# Minibinder variants against a TNase-like protein

The target was a TNase-like domain-containing protein from Alphaproteobacteria: MADAALPRRGVNLCTGAAATDCVIDGDTIRWAGQIIRLQDIDAPEIRDFKCPAEQALGNRATERLRELMGSPIIELTRIGSRDEDRYGRKLRVVSDGRHSLGAILVAEGLARPWDGARRSWCG

The starting design was an 86-residue minibinder: SYEEILAKFSPERQKIRKKFLKTGRKFIKSKRFKKMSPALQLSYVEAAKVVTGENKELAAKVLGKKNAEKVLKEFEKLEKALKAKQ

Predicted complex (target, then binder):
């Protein structure tokens, strides 16, 4: 938070097992009783990060997603025939009715578009 | 807020945006992109269009002014085609 004012509204960070609609990190949310993976992007990790820069950028992506999820319209779009990953997370593009929220994060330099492989955020 | 707008031009975030700009046109022509679902393709192109169009100074610096304009038109055309398939 050293370089920006904290948002005044948006959804909460997920903080417990009985989570409601909340954000887990920059590409994962809990929504309507399900864990949703924003499959269109890859965001830096905030827990299993490999360097401080990854954690710092991941925290910013998470805070931005929290703000964007405060939209009065949230739409989830399936990504084709595959509905879940092997861990049971629903694979979706999440939008505010006009733009993918993942695309906004990419445009703002807070995420990379998913292109089939994860890439290091460290150096 | 102005602080949040300025933050998105930080060196770290601009580095990510520059790399995306340099690789985006090539990626949309790749086998990997063509195998992606329409929803994923559309999200990619939407982000590419926004980065190229909203940060014209960066796009011109990375791609060249004429190429940035051409690339933006290519992304706009592809976005329209993908939306028509929905």
């Amino acid at each position: 938070m050293a370089d920006a004012a904290l948002p005044r509204r948006g959804v909460n960070l997920c903080t417990g097992a009985a989570a409601t609609d909340c954000v887990i990190d920059g590409d994962t949310i809990r929504w309507a009783g399900q864990i949703i993976r924003l499959q269109d992007i890859d965001a830096p990790e905030i827990r299993d990060f490999k360097c401080p820069a990854e954690q710092a950028l991941g925290n910013r992506a998470t805070e931005r997603l929290r703000e964007l999820m405060g939209s009065p319209i949230i739409e989830l779009t399936r990504i084709g025939s595959r509905d879940e990953d092997r861990y049971g997370r629903k694979l979706r593009v999440v939008s505010d009715g006009r733009h993918s929220l993942g695309a906004i994060l990419v445009a703002e330099g807070l995420a990379r578009p998913w292109d089939g492989a994860r890439r290091s955020w460290c150096g | 807020s102005y602080e949040e707008i300025l933050a998105k031009f930080s060196p770290e975030r601009q580095k990510i945006r520059k790399k995306f700009l340099k690789t985006g046109r090539k990626f949309i022509k790749s086998k990997r992109f063509k195998k992606m679902s329409p929803a994923l393709q559309l999200s990619y192109v939407e982000a590419a269009k926004v980065v190229t169009g909203e940060n014209k100074e960066l796009a011109a610096k990375v791609l060249g002014k004429k190429n940035a304009e051409k690339v933006l038109k290519e992304f706009e055309k592809l976005e329209k085609a993908l939306k028509a398939k929905q």

The site combined helical target residues, including Leu57, Ala103, Val106 and Ala107, with loops carrying Asp40, Ile79, Gly109, Pro113 and Asp115. It offered nonpolar patches interspersed with hydrogen-bonding groups, which the binder met with its second, third and fourth helices.

All structures and binding effects described here were inferred by computation, and none was measured. Each design was compared with the template, the best design up to that point. Mutated positions always belong to the binder.

## 1. Position 32

The first design had phenylalanine in place of Arg32, which had hydrogen-bonded from helix 3 to the backbone of target Asp115. The modelled interface improved, and this design became the template. The ring lay against target Gln39, Asp40 and Ile79, suggesting that packing there outweighed the lost bond, although other contacts also shifted.

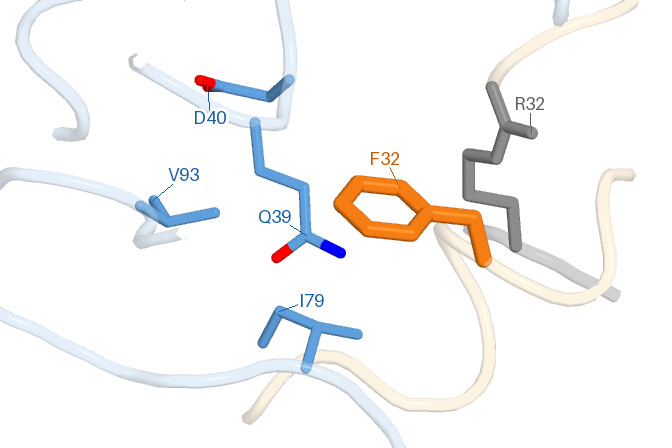
Phenylalanine (orange) in place of Arg32 (gray, overlaid on the new pose), near target Gln39, Asp40 and Ile79 (blue). Here and below, any dashes link polar atoms that lie close in one sampled model; some don't hold up in repeat predictions, and the text doesn't count them.

## 2. Position 35

Methionine was introduced in place of Lys35, a helix 3 residue that grazed target Ile79 and Gly80. Predicted binding was essentially unchanged, and the template stayed. Methionine sat more closely against both residues, apparently to little benefit at this peripheral position.

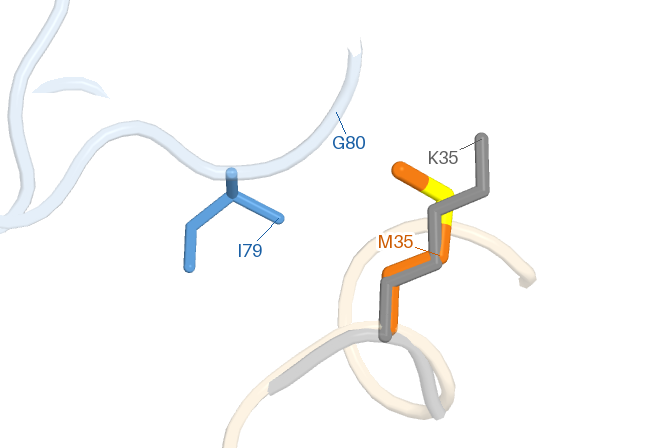
Methionine in place of Lys35, beside target Ile79 and Gly80.

## 3. Positions 16 and 47

This design carried leucine in place of Ile16, which had touched target Gly109 and Trp121, and glutamate in place of Ala47, which had touched target Ala107. It was predicted to bind much more weakly. Leucine additionally reached target Leu57, Leu110 and Arg112, and glutamate reached target Ala103. Pressing a carboxylate against nonpolar alanines may have been costly, but neither mutation was tested alone.

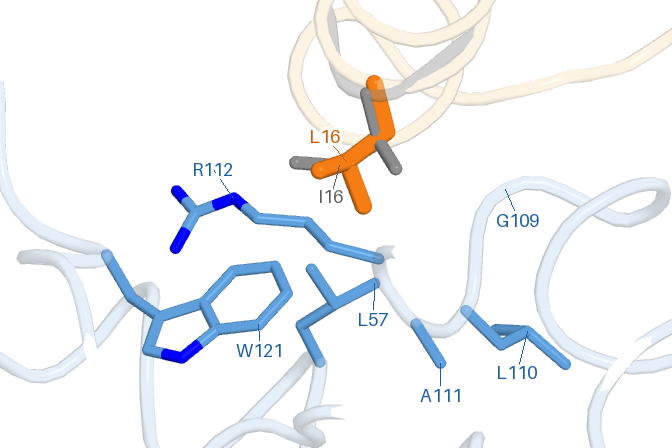
Leucine in place of Ile16, among target Leu57, Gly109, Leu110, Arg112 and Trp121.

## 4. Positions 15 and 44

Serine in place of Lys15 accompanied phenylalanine in place of Tyr44. The lysine had brushed target Gly123, while the tyrosine, on helix 4, had hydrogen-bonded to target Asp40 and touched Ala103. The modelled interface deteriorated. Serine made no lasting contact; phenylalanine kept the packing and added target Pro113. Its lack of a hydroxyl for Asp40 was a plausible cause, though serine may have contributed.

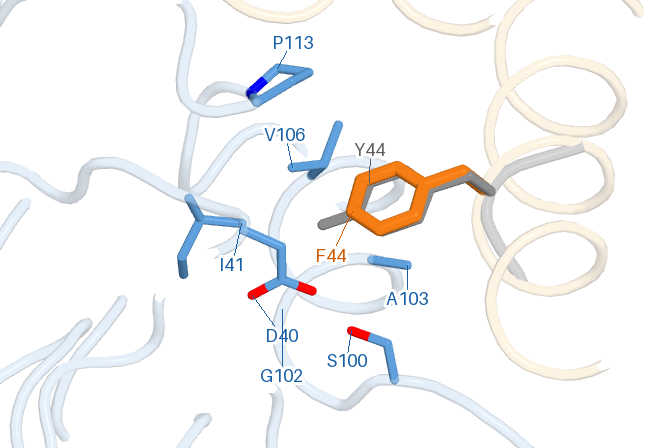
Phenylalanine in place of Tyr44, near target Asp40, Ala103 and Pro113.

## 5. Positions 13 and 35

The mutations were histidine in place of Arg13 and threonine in place of the peripheral Lys35. From helix 2, arginine had lain along target Leu57, Gly109 and Leu110 and hydrogen-bonded to the Glu108 backbone. Predicted binding became much weaker. Histidine retained only target Leu57 and gained a bond to Arg60, while threonine met target Ile79. Histidine's shorter reach or threonine's poor helix propensity could have been responsible.

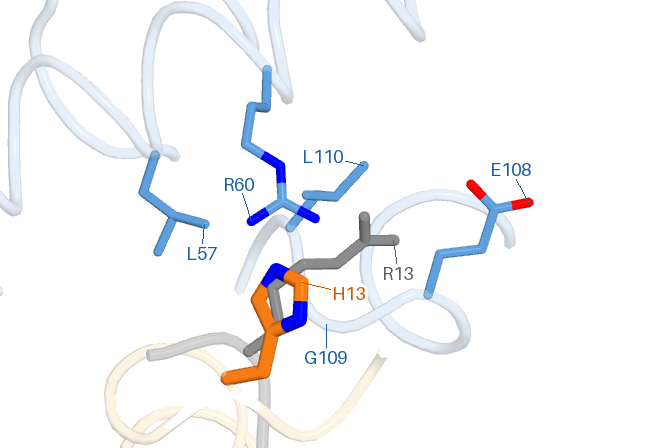
Histidine in place of Arg13, near target Leu57, Arg60 and Glu108.

## 6. Positions 17 and 27

Helix 2 received isoleucine in place of Arg17 and histidine in place of Phe27. Arginine had bonded to the backbone of target Ala107 and touched Gly109; phenylalanine had rested on target Pro113. The modelled interface deteriorated sharply. Both packing contacts survived, but the hydrogen bond disappeared. That loss, a more polar ring against the proline, or both probably mattered.

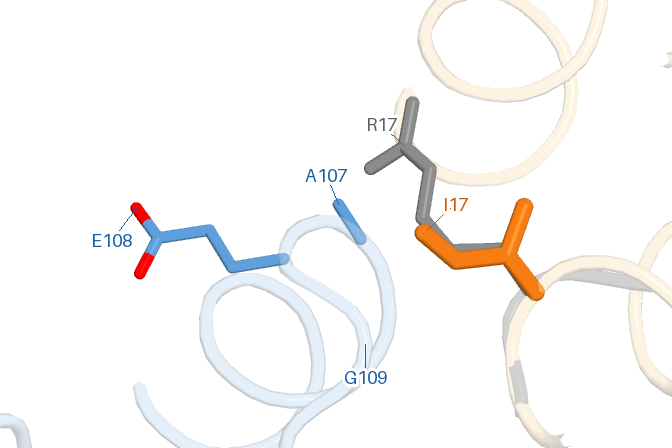
Isoleucine in place of Arg17, beside target Ala107, Glu108 and Gly109.

## 7. Positions 16 and 32

Alanine in place of Ile16 was combined with histidine in place of Phe32. Isoleucine had contacted target Gly109 and Trp121, and phenylalanine target Gln39, Asp40 and Ile79. The design was predicted to bind much more tightly and became the template.

Histidine hydrogen-bonded to the backbone of target Asp115 and Gly116. Alanine kept the target Gly109 contact, and binder Glu12 now reached target Ala53 and Leu57. A compact polar ring may have suited the loop while the smaller residue let helix 2 settle, but their contributions could not be separated.

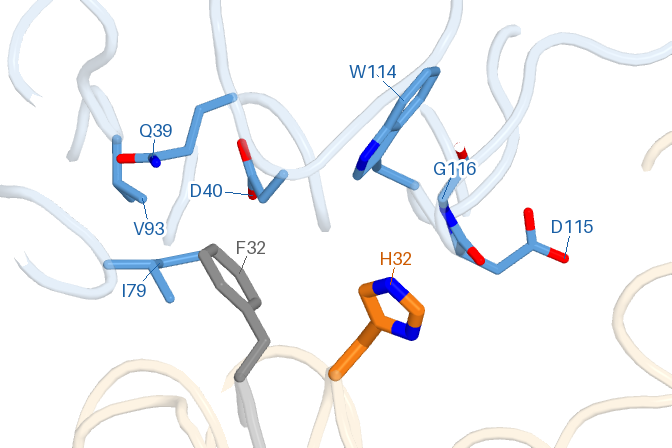
Histidine in place of Phe32, with target Asp40, Ile79, Asp115 and Gly116.

## 8. Position 35

Phenylalanine was tried in place of Lys35, which now only skimmed target Ile79. A large deterioration of the modelled interface followed. The ring made equally scant contact, and binder Glu12 lost target Leu57. These small changes did not explain so large an effect.

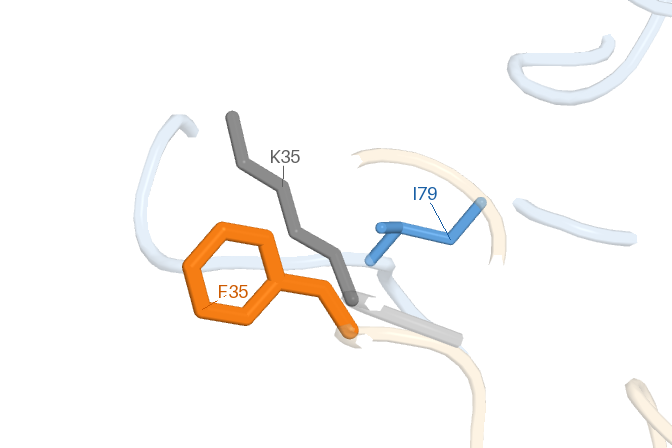
Phenylalanine in place of Lys35, beside target Ile79.

## 9. Position 53

This design had isoleucine in place of Gly53, a helix 4 residue without persistent target contact. It was predicted to bind more weakly. Isoleucine also stayed clear of the target, although binder Phe9 gained contact with target Glu108. The added bulk may have disturbed the binder's own packing.

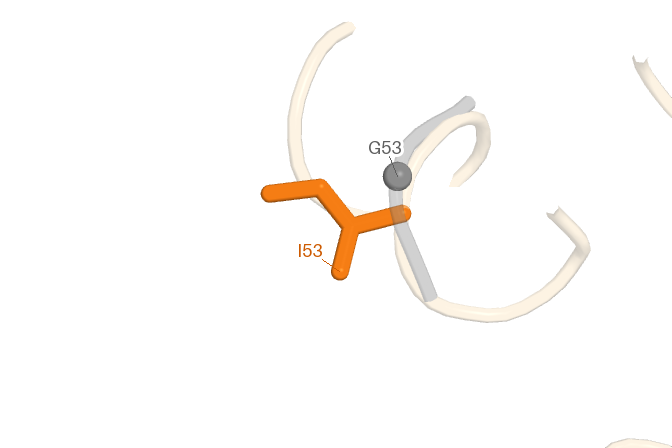
Isoleucine in place of Gly53, with no target residue close enough to show.

## 10. Positions 17 and 20

Isoleucine was used in place of both Arg17, which had bonded to the target Ala107 backbone, and Phe20, which had covered target Val106 and Pro113. Predicted binding weakened greatly, and no reliable pose emerged. Isoleucine offers neither a side-chain hydrogen-bond donor nor a broad aromatic face, so helix 2 may have lost both holds.

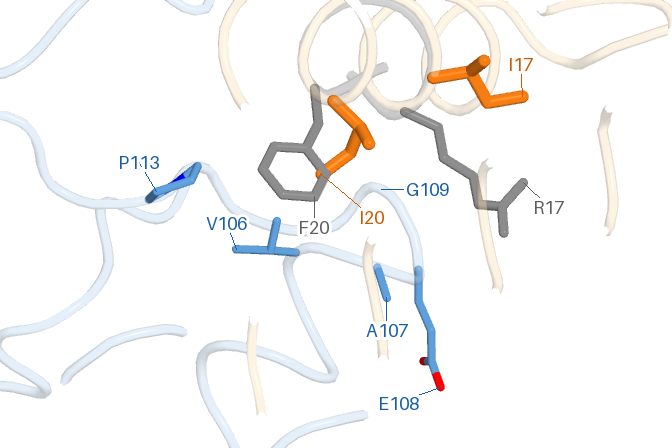
Isoleucines in place of Arg17 and Phe20, overlaid on the template pose near target Val106, Ala107 and Pro113.

## 11. Position 44

Valine stood in place of Tyr44, which had hydrogen-bonded to both the side chain and backbone of target Asp40 while contacting target Ala103, Val106 and Pro113. The modelled interface deteriorated severely, leaving the binder's placement uncertain. Valine was probably too short to span this patch and had no hydroxyl to offer.

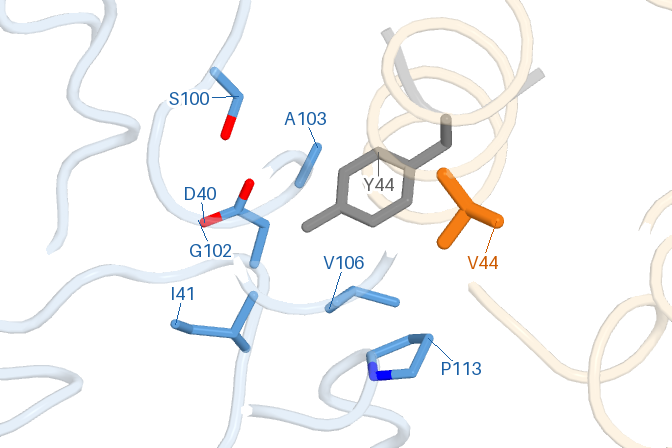
Valine in place of Tyr44, with target Asp40, Ala103, Val106 and Pro113.

## 12. Positions 13 and 27

Glutamate was put in place of both Arg13 and Phe27. Arginine had bonded to the target Glu108 backbone, close to the like-charged target Arg60, and phenylalanine had touched target Pro113. The design was predicted to bind far more weakly and lacked a dependable pose. Any attraction to Arg60 apparently failed to offset the loss of arginine's donors and phenylalanine's ring.

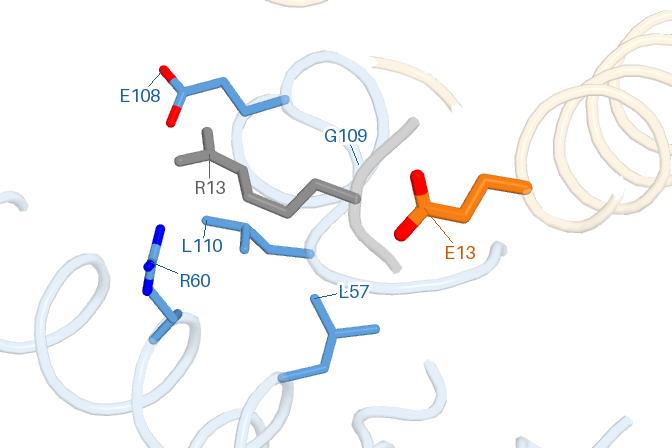
Glutamate in place of Arg13, overlaid on the template pose near target Leu57, Arg60 and Glu108.

## 13. Position 35

The next design had leucine in place of Lys35, at the fringe of target Ile79. The modelled interface held about level, and the template was retained. Leucine hardly engaged Ile79 either, which suggested that its nonpolar surface went largely unused.

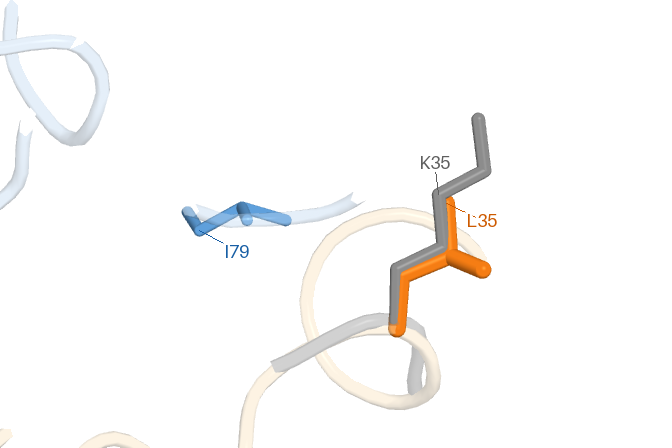
Leucine in place of Lys35, beside target Ile79.

## 14. Positions 32 and 40

Arginine in place of His32 was paired with glutamine in place of Leu40. Histidine had bonded to target Asp115 and Gly116, and leucine, on helix 4, had nestled against target Ile79 and Val93. Much weaker binding was predicted, with no trustworthy pose. Glutamine's amide probably suited that nonpolar patch poorly, and losing histidine may have added to the cost.

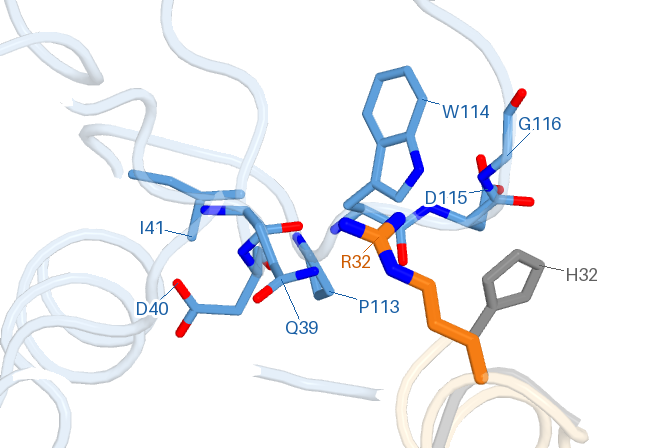
Arginine in place of His32, overlaid on the template pose near target Asp115 and Gly116.

## 15. Position 9

Arginine was tested in place of Phe9, a loop residue with no stable target contact. The modelled interface deteriorated greatly, and the binder could not be placed reliably. Interface contacts offered no explanation; the ring may have supported the binder's own fold.

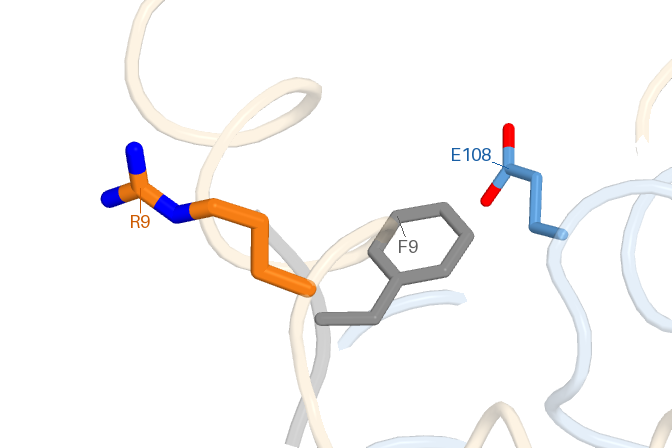
Arginine in place of Phe9, near target Glu108.

## 16. Positions 27 and 40

This design carried lysine in place of Phe27, the neighbor of target Pro113, and aspartate in place of Leu40, the neighbor of target Ile79 and Val93. It was predicted to bind far more weakly, and its pose was unresolved. Both mutations put charges at nonpolar contacts, where shedding water would probably be costly.

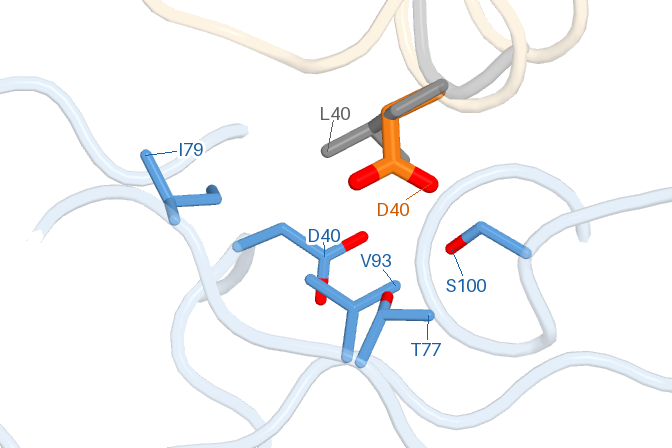
Aspartate in place of Leu40, overlaid on the template pose near target Asp40, Ile79 and Val93.

## 17. Positions 32 and 40

Arginine in place of His32 came with alanine in place of Leu40, altering the partners of the target's Asp115 loop and Ile79–Val93 patch, respectively. The modelled interface deteriorated markedly. In a different pose, arginine formed a salt bridge with target Asp115 but approached the positive target Arg119, while alanine met target Pro113 and Trp114. Losing leucine's bulk may have helped dislodge the binder.

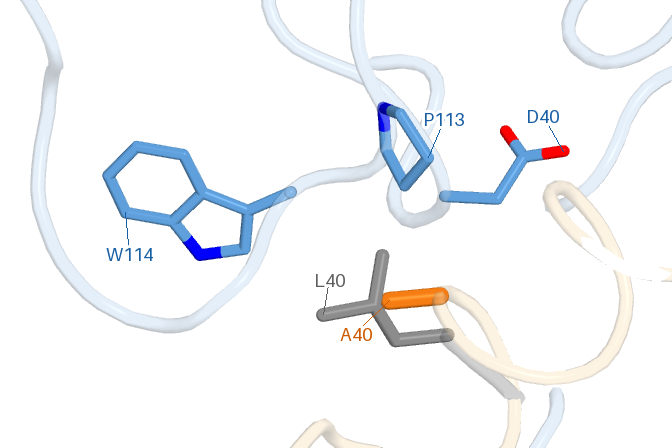
Alanine in place of Leu40, with the template overlaid on the new pose near target Asp40, Pro113 and Trp114.

## 18. Position 51

Lysine was introduced in place of Val51, which had rested on target Ala107. Predicted binding was much weaker, and no well-defined pose resulted. A long, charged side chain was probably a poor match for this small nonpolar contact.

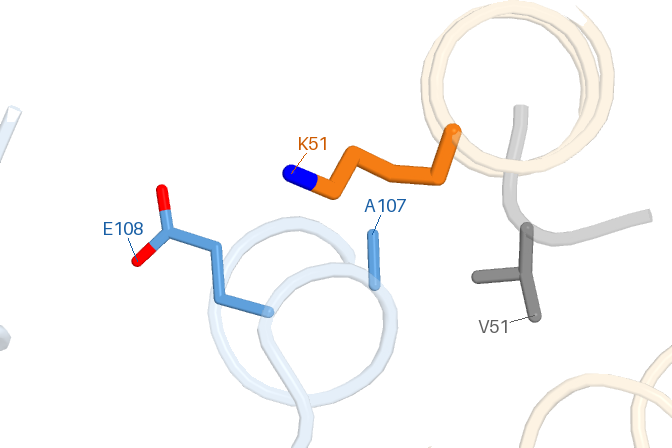
Lysine in place of Val51, near target Ala107 and Glu108.

## The best design and the target's preferences

Design 7 was the best overall: SYEEILAKFSPERQKARKKFLKTGRKFIKSKHFKKMSPALQLSYVEAAKVVTGENKELAAKVLGKKNAEKVLKEFEKLEKALKAKQ

With alanine in place of Ile16 and histidine in place of Arg32, it was predicted to bind much more tightly than the starting design, and its interface was modelled with confidence.

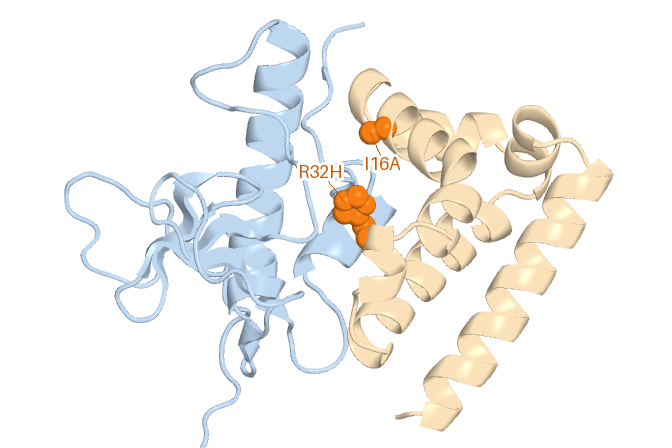
The final complex, with the target pale blue, the binder pale orange and side chains differing from the start as orange spheres.

On binder helix 2, the predictions favored arginines at 13 and 17 to reach the backbone of target Glu108 and Ala107, and phenylalanines at 20 and 27 against target Pro113. They also favored a small residue at 16 together with histidine at 32, which bonded to the target's Asp115–Gly116 backbone. These preferences rested mostly on paired mutations.

On helix 4, single mutations supported tyrosine at 44, combining ring packing with hydrogen bonds to target Asp40, and nonpolar valine at 51. Paired mutations pointed to leucine at 40 against target Ile79 and Val93, and alanine at 47 against target Ala107.

The predictions disfavored designs with charged or polar residues at binder positions 27, 40, 47 or 51, or with smaller ones at 40 or 44. Position 35 gained nothing from methionine or leucine and tolerated phenylalanine poorly. Phe9 and Gly53 were best retained, even though neither steadily touched the target.